The target was a type II toxin-antitoxin system RelE/ParE family toxin from Rhodobacterales.

Target sequence: MKLHLKPRARADLLAIRAWGEDTWGPQRSREFLEGLIEAIERLLEFPHLGRARPAFFPGLRSIRYRGYVIFYIPEADRIEVIAVLHERRNQAALDFASRVEES

Starting nanobody, numbered sequentially along the chain: QVQLVEYGGGSVQAGGYLRLSCVASGSTAFIESMGWYRQAPGKERELVASITYGGSTNYADSVKGRFTISRDNAKNTVYLQMNSLKPEDTAVYYCAATLITNPGEDYWGQGTQVTVSS

The two are predicted to dock like this:
């Protein structure tokens, strides 16, 4: 079982890092991002840990980490991370289909 | 955590070629960039070539046109094709990677010796 970050999910993580560096400084941003990544990596052991979100996209699931929601799809051989969004963002407006179709 | 293992070092005559490879394992999904550094005895470690996740490359001036970095994302492997080797290319070559979490701190392989004789 392997992790794959869709391109915009990777961009989400880079934006979170940049925001945290600007807001808390580099050390606290690093610590937050390490915990976020550990939460994502737990999905390799527990692919169905998250809540099913079929209204957004078939097979989509989510877990939460300290004000963020990690959206993913478990596949036979990998976990596809689709988005990492702040919980206050309008998640219904996001185009999950477009993100899933990215290589 | 990421582990890096280098392959392909050795001895060649000037004008020869070598191909290095570096295989990454561990938290490879979160690698931001990979690259090659080299260090000759008594000298500082210097960048040779790097490649970002998106494929953008950077080369030291001393190797441009002779060395090519490439990556195979499916195998988590980075390659360094070294052509037209010179005695001044003699060094220990190290694979390095940066993670999203630590853009200023690299993970390093054990190094592989490249020796170019005249």
């Amino acid at each position: 079982m392997k992790l794959h970050l869709k391109p915009r999910a990777r961009a989400d993580l880079l934006a979170i890092r940049a925001w945290g560096e600007d807001t808390w400084g580099p050390q606290r941003s690093r610590e937050f991002l390490e915990g976020l990544i550990e939460a994502i990596e737990r999905l390799l052991e527990f692919p169905h840990l998250g809540r099913a979100r079929p209204a957004f996209f078939p097979g989509l699931r989510s877990i939460r980490y300290r004000g963020y929601v990690i959206f993913y799809i478990p596949e036979a051989d990998r976990i596809e991370v689709i988005a990492v969004l702040h919980e206050r963002r309008n998640q219904a407006a996001l185009d999950f289909a477009s993100r899933v179709e990215e290589s | 955590q990421v582990q890096l293992v280098e392959y392909g070092g050795g001895s060649v005559q000037a004008g020869g070629y070598l191909r290095l490879s570096c295989v990454a394992s561990g938290s490879t999904a979160f690698i931001e960039s990979m690259g090659w550094y080299r260090q000759a005895p008594g000298k500082e470690r210097e960048l040779v070539a790097s490649i970002t996740y998106g494929g953008s490359t950077n080369y030291a001036d001393s190797v441009k046109g002779r060395f090519t970095i490439s990556r195979d994302n499916a195998k988590n492997t980075v390659y360094l094709q070294m052509n037209s080797l010179k005695p001044e290319d003699t060094a220990v070559y190290y694979c390095a990677a940066t993670l999203i979490t630590n853009p200023g701190e690299d993970y390093w392989g054990q190094g592989t010796q490249v020796t170019v004789s005249s």

All structures and binding outcomes here were computed predictions, and none was measured in an assay.

## Step 1: Thr101Ser and Asn102Arg

Both substitutions fell in the binder's CDR3, where Thr101 lay against the target's helical Leu33, Glu34 and Ile37, and Asn102 hydrogen-bonded to its Arg30. With the pair in place, engagement was predicted to be enhanced, and the variant became the incumbent.

Ser101 retained only Leu33. Arg102 formed a salt bridge with the target's Glu34, which may have outweighed the like charge of nearby Arg30, although the two substitutions could not be judged separately.

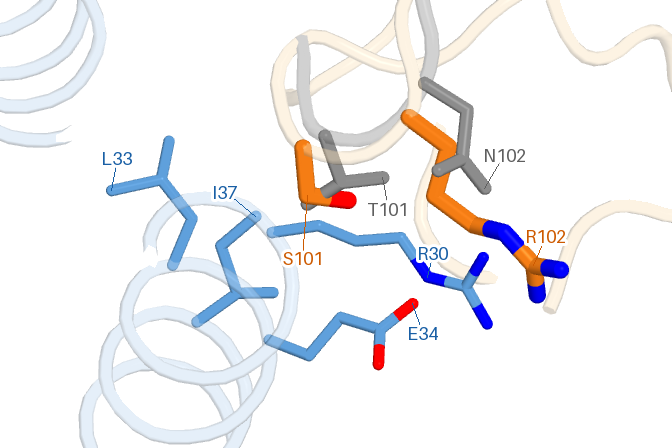
Thr101Ser and Asn102Arg beside the target's Arg30, Leu33, Glu34 and Ile37, with old side chains gray, new ones orange and target residues blue. The close-ups each come from a single predicted structure, whose polar contacts are dashed; the description keeps to bonds found in a majority of the models.

## Step 2: Ala29Ser, Tyr53Ser, Ile100Leu and Arg102Leu

The binder's Ala29, in CDR1, touched the target's Leu3 and made a backbone hydrogen bond with Arg10, on which Tyr53 of CDR2 rested. Ile100 contacted the target's Arg10, Leu14 and Arg17, and Arg102 paired with Glu34. The variant's predicted affinity sank far below the incumbent's.

The binder shifted. Leu100 met the target's Leu13, Leu14 and Leu33, but Leu102 lost hold, and the binder's Asp106 replaced Glu32 as the partner of target Arg17. The rearrangement was probably costly, whichever substitution caused it.

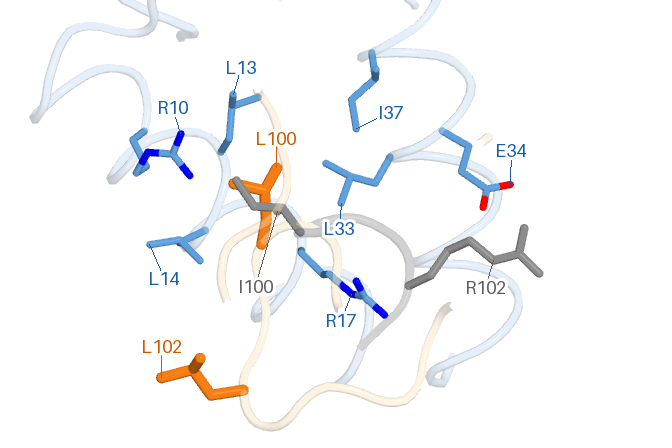
Ile100Leu and Arg102Leu with the target's Leu13, Leu14, Arg17, Leu33 and Glu34.

## Step 3: Ser27Trp and Tyr53Ser

In CDR1, Ser27 hydrogen-bonded to the target's Glu41, while Tyr53 leaned on its Arg10. The computed binding call was a gain, and both substitutions were carried forward.

Trp27 spread across the target's Glu34, Ile37, Glu38 and Glu41, whereas Ser53 only grazed Arg10. The binder also gained hydrogen bonds from Ser101 to target Glu34 and, through backbone, from framework Ala74 to target Lys2. A broad indole ring can cover both an isoleucine and the nonpolar stems of glutamates, a plausible source of the gain, though tryptophan was not tested alone.

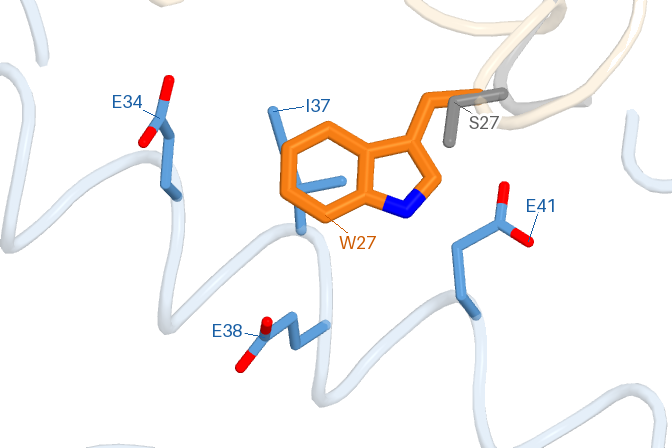
Ser27Trp against the target's Glu34, Ile37, Glu38 and Glu41.

## Step 4: Gly104Asp and Glu105Tyr

Within CDR3, Gly104 had no lasting contact, and Glu105 formed a salt bridge with the target's Arg30. When both were replaced, modelled binding was essentially untouched, so the incumbent stood.

Neither new residue engaged the target, and the binder's Ser101 and Arg102 also let go of target Glu34. These polar links may have been worth little, as is common when water competes for the same groups.

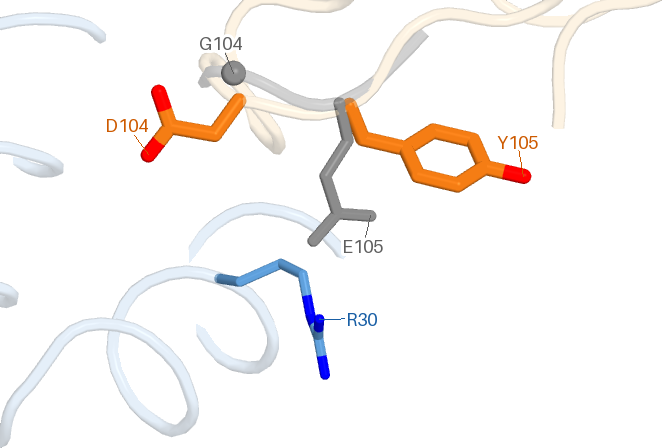
Gly104Asp and Glu105Tyr with the target's Arg30.

## Step 5: Gly54Asp and Gly104Asp

Neither Gly54, in CDR2, nor Gly104 touched the target consistently. Given aspartate at both, binding was expected to be about the same, and the incumbent was kept.

The aspartates found no partners either, which probably explained the tolerance.

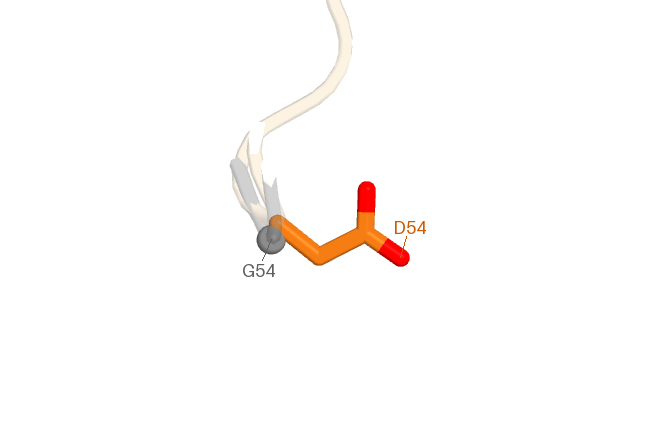
Gly54Asp, with no target residue near enough to be drawn.

## Step 6: Ser53Asn, Ser101Phe, Arg102Ile and Pro103Thr

The binder's Ser53 brushed the target's Arg10, Ser101 touched Leu33 and Glu34, Arg102 lay between Arg30 and Glu34, and Pro103 rested on Arg17. Engagement was predicted to be impaired, and the variant was set aside.

Phe101 reached the target's Arg17, Leu33 and Ile37, and Ile102 stayed beside Arg30, but Thr103 lost contact and the binder's Glu32 parted from Arg17. The added nonpolar surface apparently failed to repay the disturbance around that arginine.

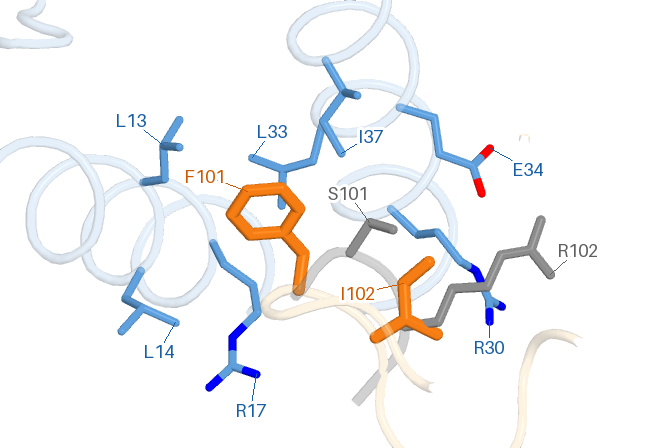
Ser101Phe and Arg102Ile among the target's Arg17, Arg30, Leu33, Glu34 and Ile37.

## Step 7: Phe30Gly and Arg102Leu

Phe30 of CDR1 nestled between the target's strand residues Leu3 and Leu5 and its helical Leu13, Ile37, Ile40 and Glu41. Arg102 bridged to target Glu34. Predicted affinity fell far below that of the incumbent.

No reliable bound arrangement emerged. Glycine would leave the largely hydrophobic pocket empty, a likely cause, although Arg102Leu may have contributed.

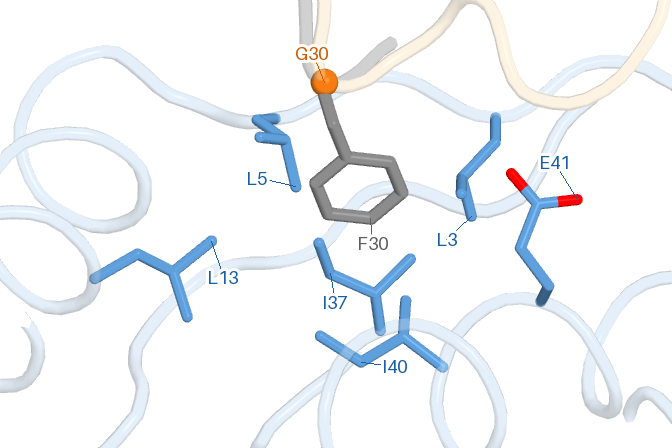
Phe30Gly laid onto the earlier design's pose, with the target's Leu3, Leu5, Leu13, Ile37, Ile40 and Glu41.

## Step 8: Glu32Pro, Ser53Thr, Ile100Val and Arg102Gln

The binder's Glu32 and Arg102 formed salt bridges with the target's Arg17 and Glu34, respectively, and Ser53 skimmed Arg10. Ile100 sat against target Leu13 and Leu14, with a backbone hydrogen bond to Arg17. The computed call was a large loss.

The binder could not be placed with confidence, so any explanation was tentative. Both bridging charges were gone, valine offered less nonpolar surface, and proline may have distorted CDR1.

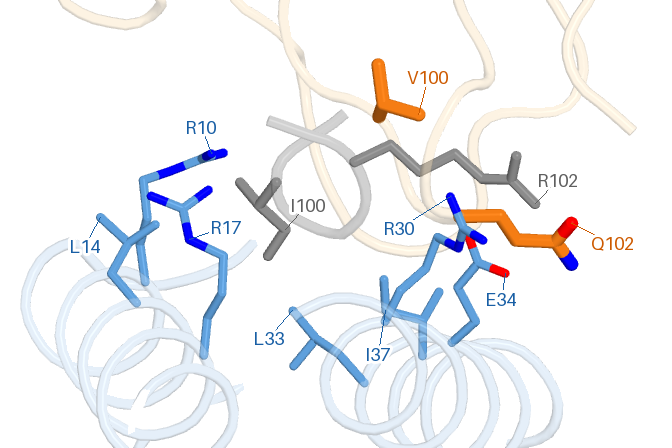
Ile100Val and Arg102Gln laid onto the earlier design's pose, near the target's Leu14, Arg17, Arg30 and Glu34.

## Step 9: Ser101Asp and Arg102Asp

Ser101 hydrogen-bonded to the target's Glu34, and Arg102 paired with the same residue while lying close to Arg30. With both made acidic, modelled binding was severely compromised.

Asp102 gained a salt bridge with target Arg30, but Asp101 pressed against Leu33 and Ile37 and approached the like charge of Glu34. A carboxylate in such surroundings probably cost more than the new ion pair returned.

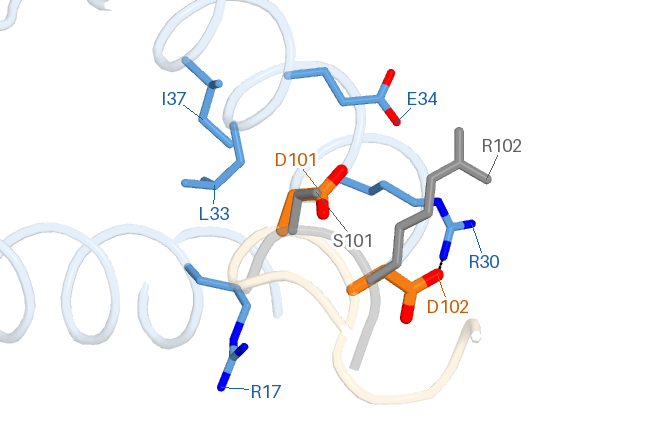
Ser101Asp and Arg102Asp beside the target's Arg30, Leu33, Glu34 and Ile37.

## Step 10: Ser53Trp and Ile100Asp

Ser53 made only glancing contact with the target's Arg10, while Ile100 covered its Leu13 and Leu14. Given these substitutions, binding was expected to be greatly diminished.

Trp53 settled on target Arg10, but Asp100 left the leucines for Arg17 and came near the negative Glu21. The binder's Glu32 and Pro103 both lost Arg17. Trading a hydrophobic fit for charge repulsion seemed the likeliest cause.

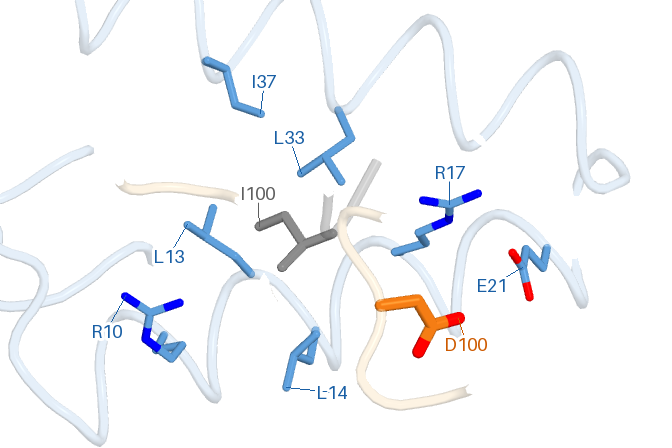
Ile100Asp with the target's Leu13, Leu14, Arg17 and Glu21.

## Step 11: Met34Thr, Gly54Asp, Glu105Tyr and Asp106Lys

Of these binder residues, only Glu105 held the target, through its salt bridge with Arg30. Met34, in CDR1, had no stable contact, nor did Gly54 or Asp106. Engagement was predicted to be enhanced, and this variant became the incumbent.

None of the new side chains made lasting contact, and the binder's Ser101 and Arg102 released target Glu34, so the contacts did not explain the gain. Gly54Asp and Glu105Tyr had each appeared in a neutral variant, hinting at an indirect effect of Met34Thr, Asp106Lys or the combination.

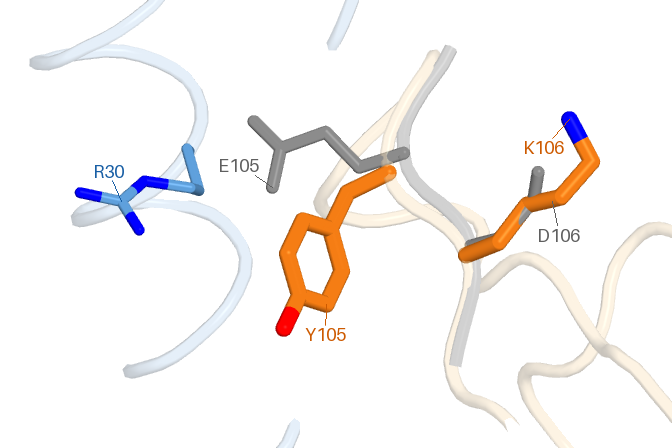
Glu105Tyr and Asp106Lys with the target's Arg30.

## Step 12: Gly26Pro and Ile100Phe

Gly26, in CDR1, lay at the fringe of the target's Glu41, and Ile100 still rested on its Leu13 and Leu14. The variant's computed affinity dropped well below the incumbent's.

The binder moved. Its Phe100 lay among the target's Arg17, Glu21, Pro26, Ser29, Arg30 and Leu33, while its new proline touched Leu3 and its Trp27 swung toward Leu3, Leu5 and Leu13. The phenyl ring may have been too bulky for the isoleucine's site, though the proline could also have redirected CDR1.

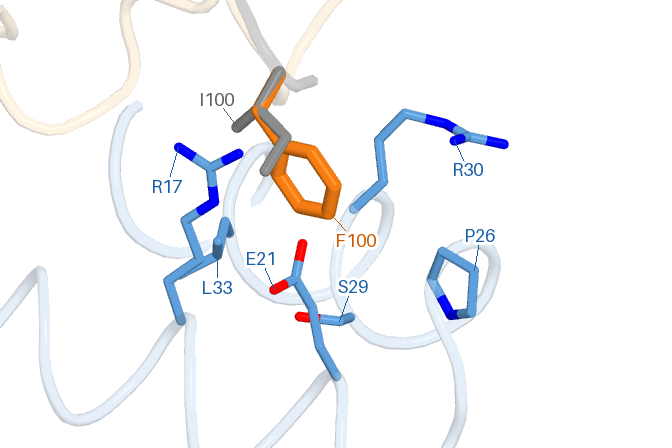
Ile100Phe, with the old binder laid onto the new pose, near the target's Arg17, Glu21, Arg30 and Leu33.

## Step 13: Ile100Tyr and Pro103Val

Ile100 occupied the target's Leu13 and Leu14 patch, and Pro103 lay against its Arg17. The predicted binding call was a heavy loss.

Tyr100 went instead to target Arg30 and Leu33, Val103 found no partner, and the binder's Ala29 and Ile31 lost their backbone hydrogen bonds with Arg10. Again an aromatic ring had missed the leucine patch, suggesting a poor fit that also unsettled CDR1.

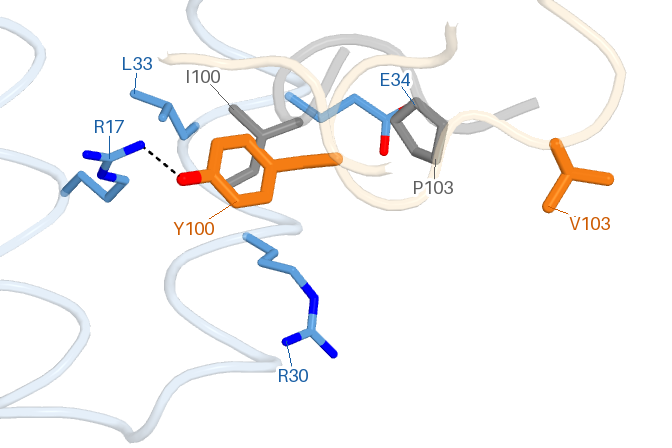
Ile100Tyr and Pro103Val, with the old binder laid onto the new pose, beside the target's Arg17, Arg30, Leu33 and Glu34.

## Step 14: Phe30His and Ile100Met

Phe30 filled the pocket between the target's strand and helices, and Ile100 contacted its Leu13, Leu14 and Arg17. After both were exchanged, modelled binding was badly compromised.

His30 kept target Leu5 and Ile37 and hydrogen-bonded to Glu41, but lost Leu3, Leu13 and Ile40. Met100 touched target Arg10, Leu13 and Ile37 while giving up Leu14. A smaller, polar ring and a flexible chain probably fitted these nonpolar sites less well.

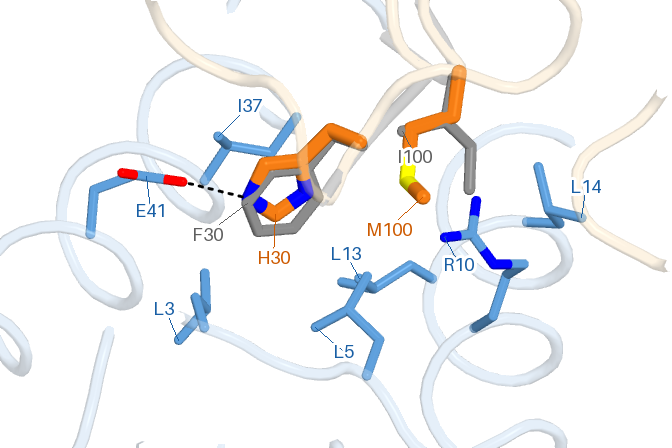
Phe30His and Ile100Met with the target's Leu3, Leu5, Leu13, Leu14, Ile37 and Glu41.

## Step 15: Gly26Leu and Ser53Asn

Gly26 scarcely reached the target's Glu41, and Ser53, in this incumbent, rested against its Arg10. Given the two substitutions, much weaker binding was expected.

Asn53 added a hydrogen bond to target Arg10, but Leu26 made no lasting contact, and neighbouring Trp27 lost the target's Glu34, Ile37 and Glu38. Since Trp27 had also moved in the Gly26Pro variant, glycine's backbone freedom may have helped to position it.

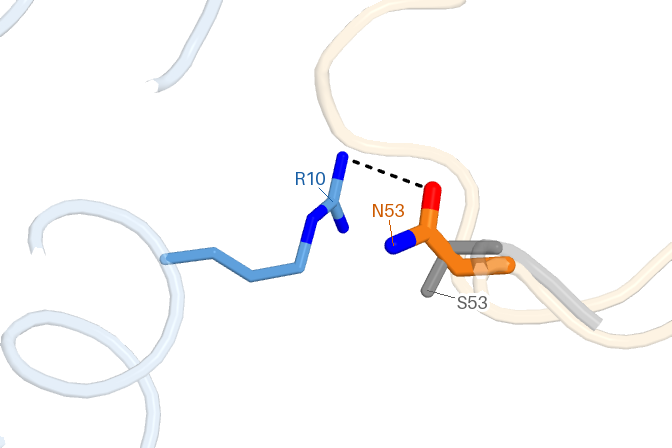
Ser53Asn beside the target's Arg10.

## Step 16: Ile100Leu and Ser101Arg

Ile100 touched the target's Leu13, Leu14 and Arg17, and Ser101 touched its Leu33. Engagement was predicted to be sharply impaired.

Leu100 kept the isoleucine's partners. Arg101 extended over target Glu34 and Ile37, and the binder's Trp27 lost Glu34 and Glu38. The long arginine may have crowded the tryptophan, although a subtler cost of leucine could not be excluded.

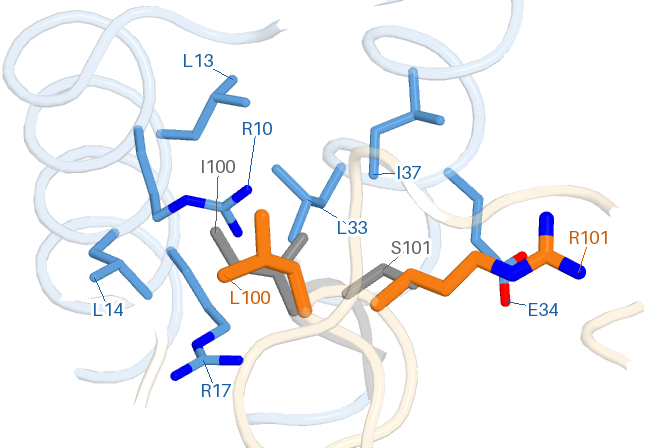
Ile100Leu and Ser101Arg with the target's Leu13, Leu14, Leu33, Glu34 and Ile37.

## Step 17: Ala29Thr and Phe30Asn

Ala29 touched the target's Leu3 and made a backbone hydrogen bond with Arg10, next to Phe30 in its pocket. Predicted affinity ended far below the incumbent's.

No dependable complex was obtained. A small amide was probably a poor occupant of the nonpolar pocket, in keeping with the glycine and histidine variants, though threonine's share was unknown.

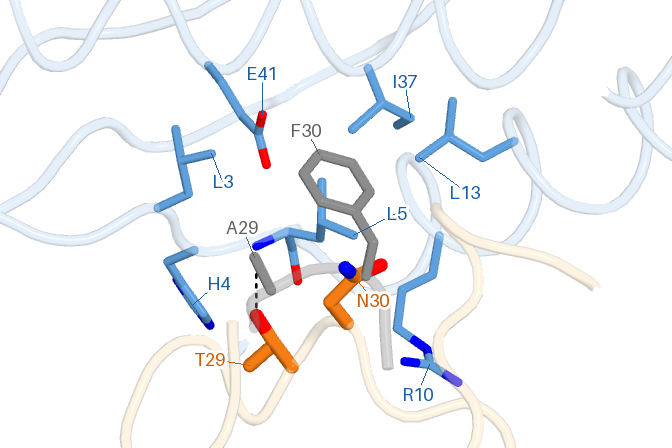
Ala29Thr and Phe30Asn laid out with the target's Leu3, Leu5, Arg10, Leu13 and Ile37.

## What the predictions favored

The best design came from step 11 and carried Ser27Trp, Met34Thr, Tyr53Ser, Gly54Asp, Thr101Ser, Asn102Arg, Glu105Tyr and Asp106Lys. It was predicted to bind far better than the starting nanobody, with a confidently modelled interface.

Final sequence: QVQLVEYGGGSVQAGGYLRLSCVASGWTAFIESTGWYRQAPGKERELVASITSDGSTNYADSVKGRFTISRDNAKNTVYLQMNSLKPEDTAVYYCAATLISRPGYKYWGQGTQVTVSS

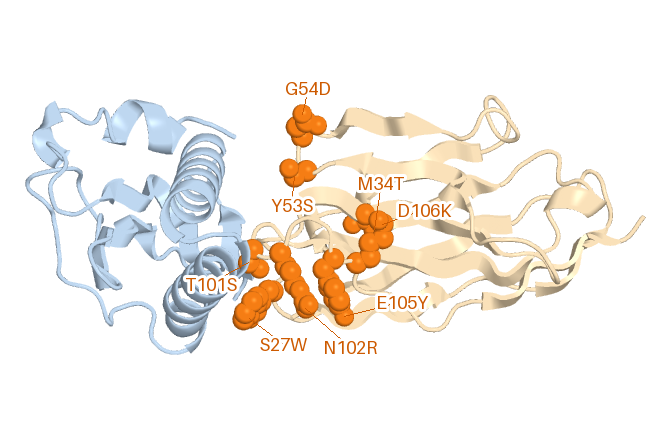
The whole final complex, with the target pale blue, the binder pale orange and side chains that differ from the start as orange spheres.

The predictions favored a binder with phenylalanine at position 30, filling the target's pocket around Leu3, Leu5, Leu13, Ile37 and Ile40, and isoleucine at 100, against its Leu13 and Leu14. Every variant altering either fared far worse, though always with other substitutions present. Tryptophan at 27, preceded by glycine, suited the target's helix from Glu34 to Glu41.

Around this core, the favored binder held target Arg10 through backbone hydrogen bonds at Ala29 and Ile31, and target Arg17 through acidic Glu32, Pro103 and a backbone hydrogen bond at Ile100. Small serines served at 53 and 101, and arginine at 102, although its salt bridge with target Glu34 appeared dispensable. Positions 54, 104 and 105 tolerated change.

The predictions argued against small or polar side chains at 30, aromatic or acidic ones at 100, bulky or charged ones at 101, and replacing Gly26. A new hydrogen bond or salt bridge did not rescue modelled binding when the hydrophobic fit was disturbed.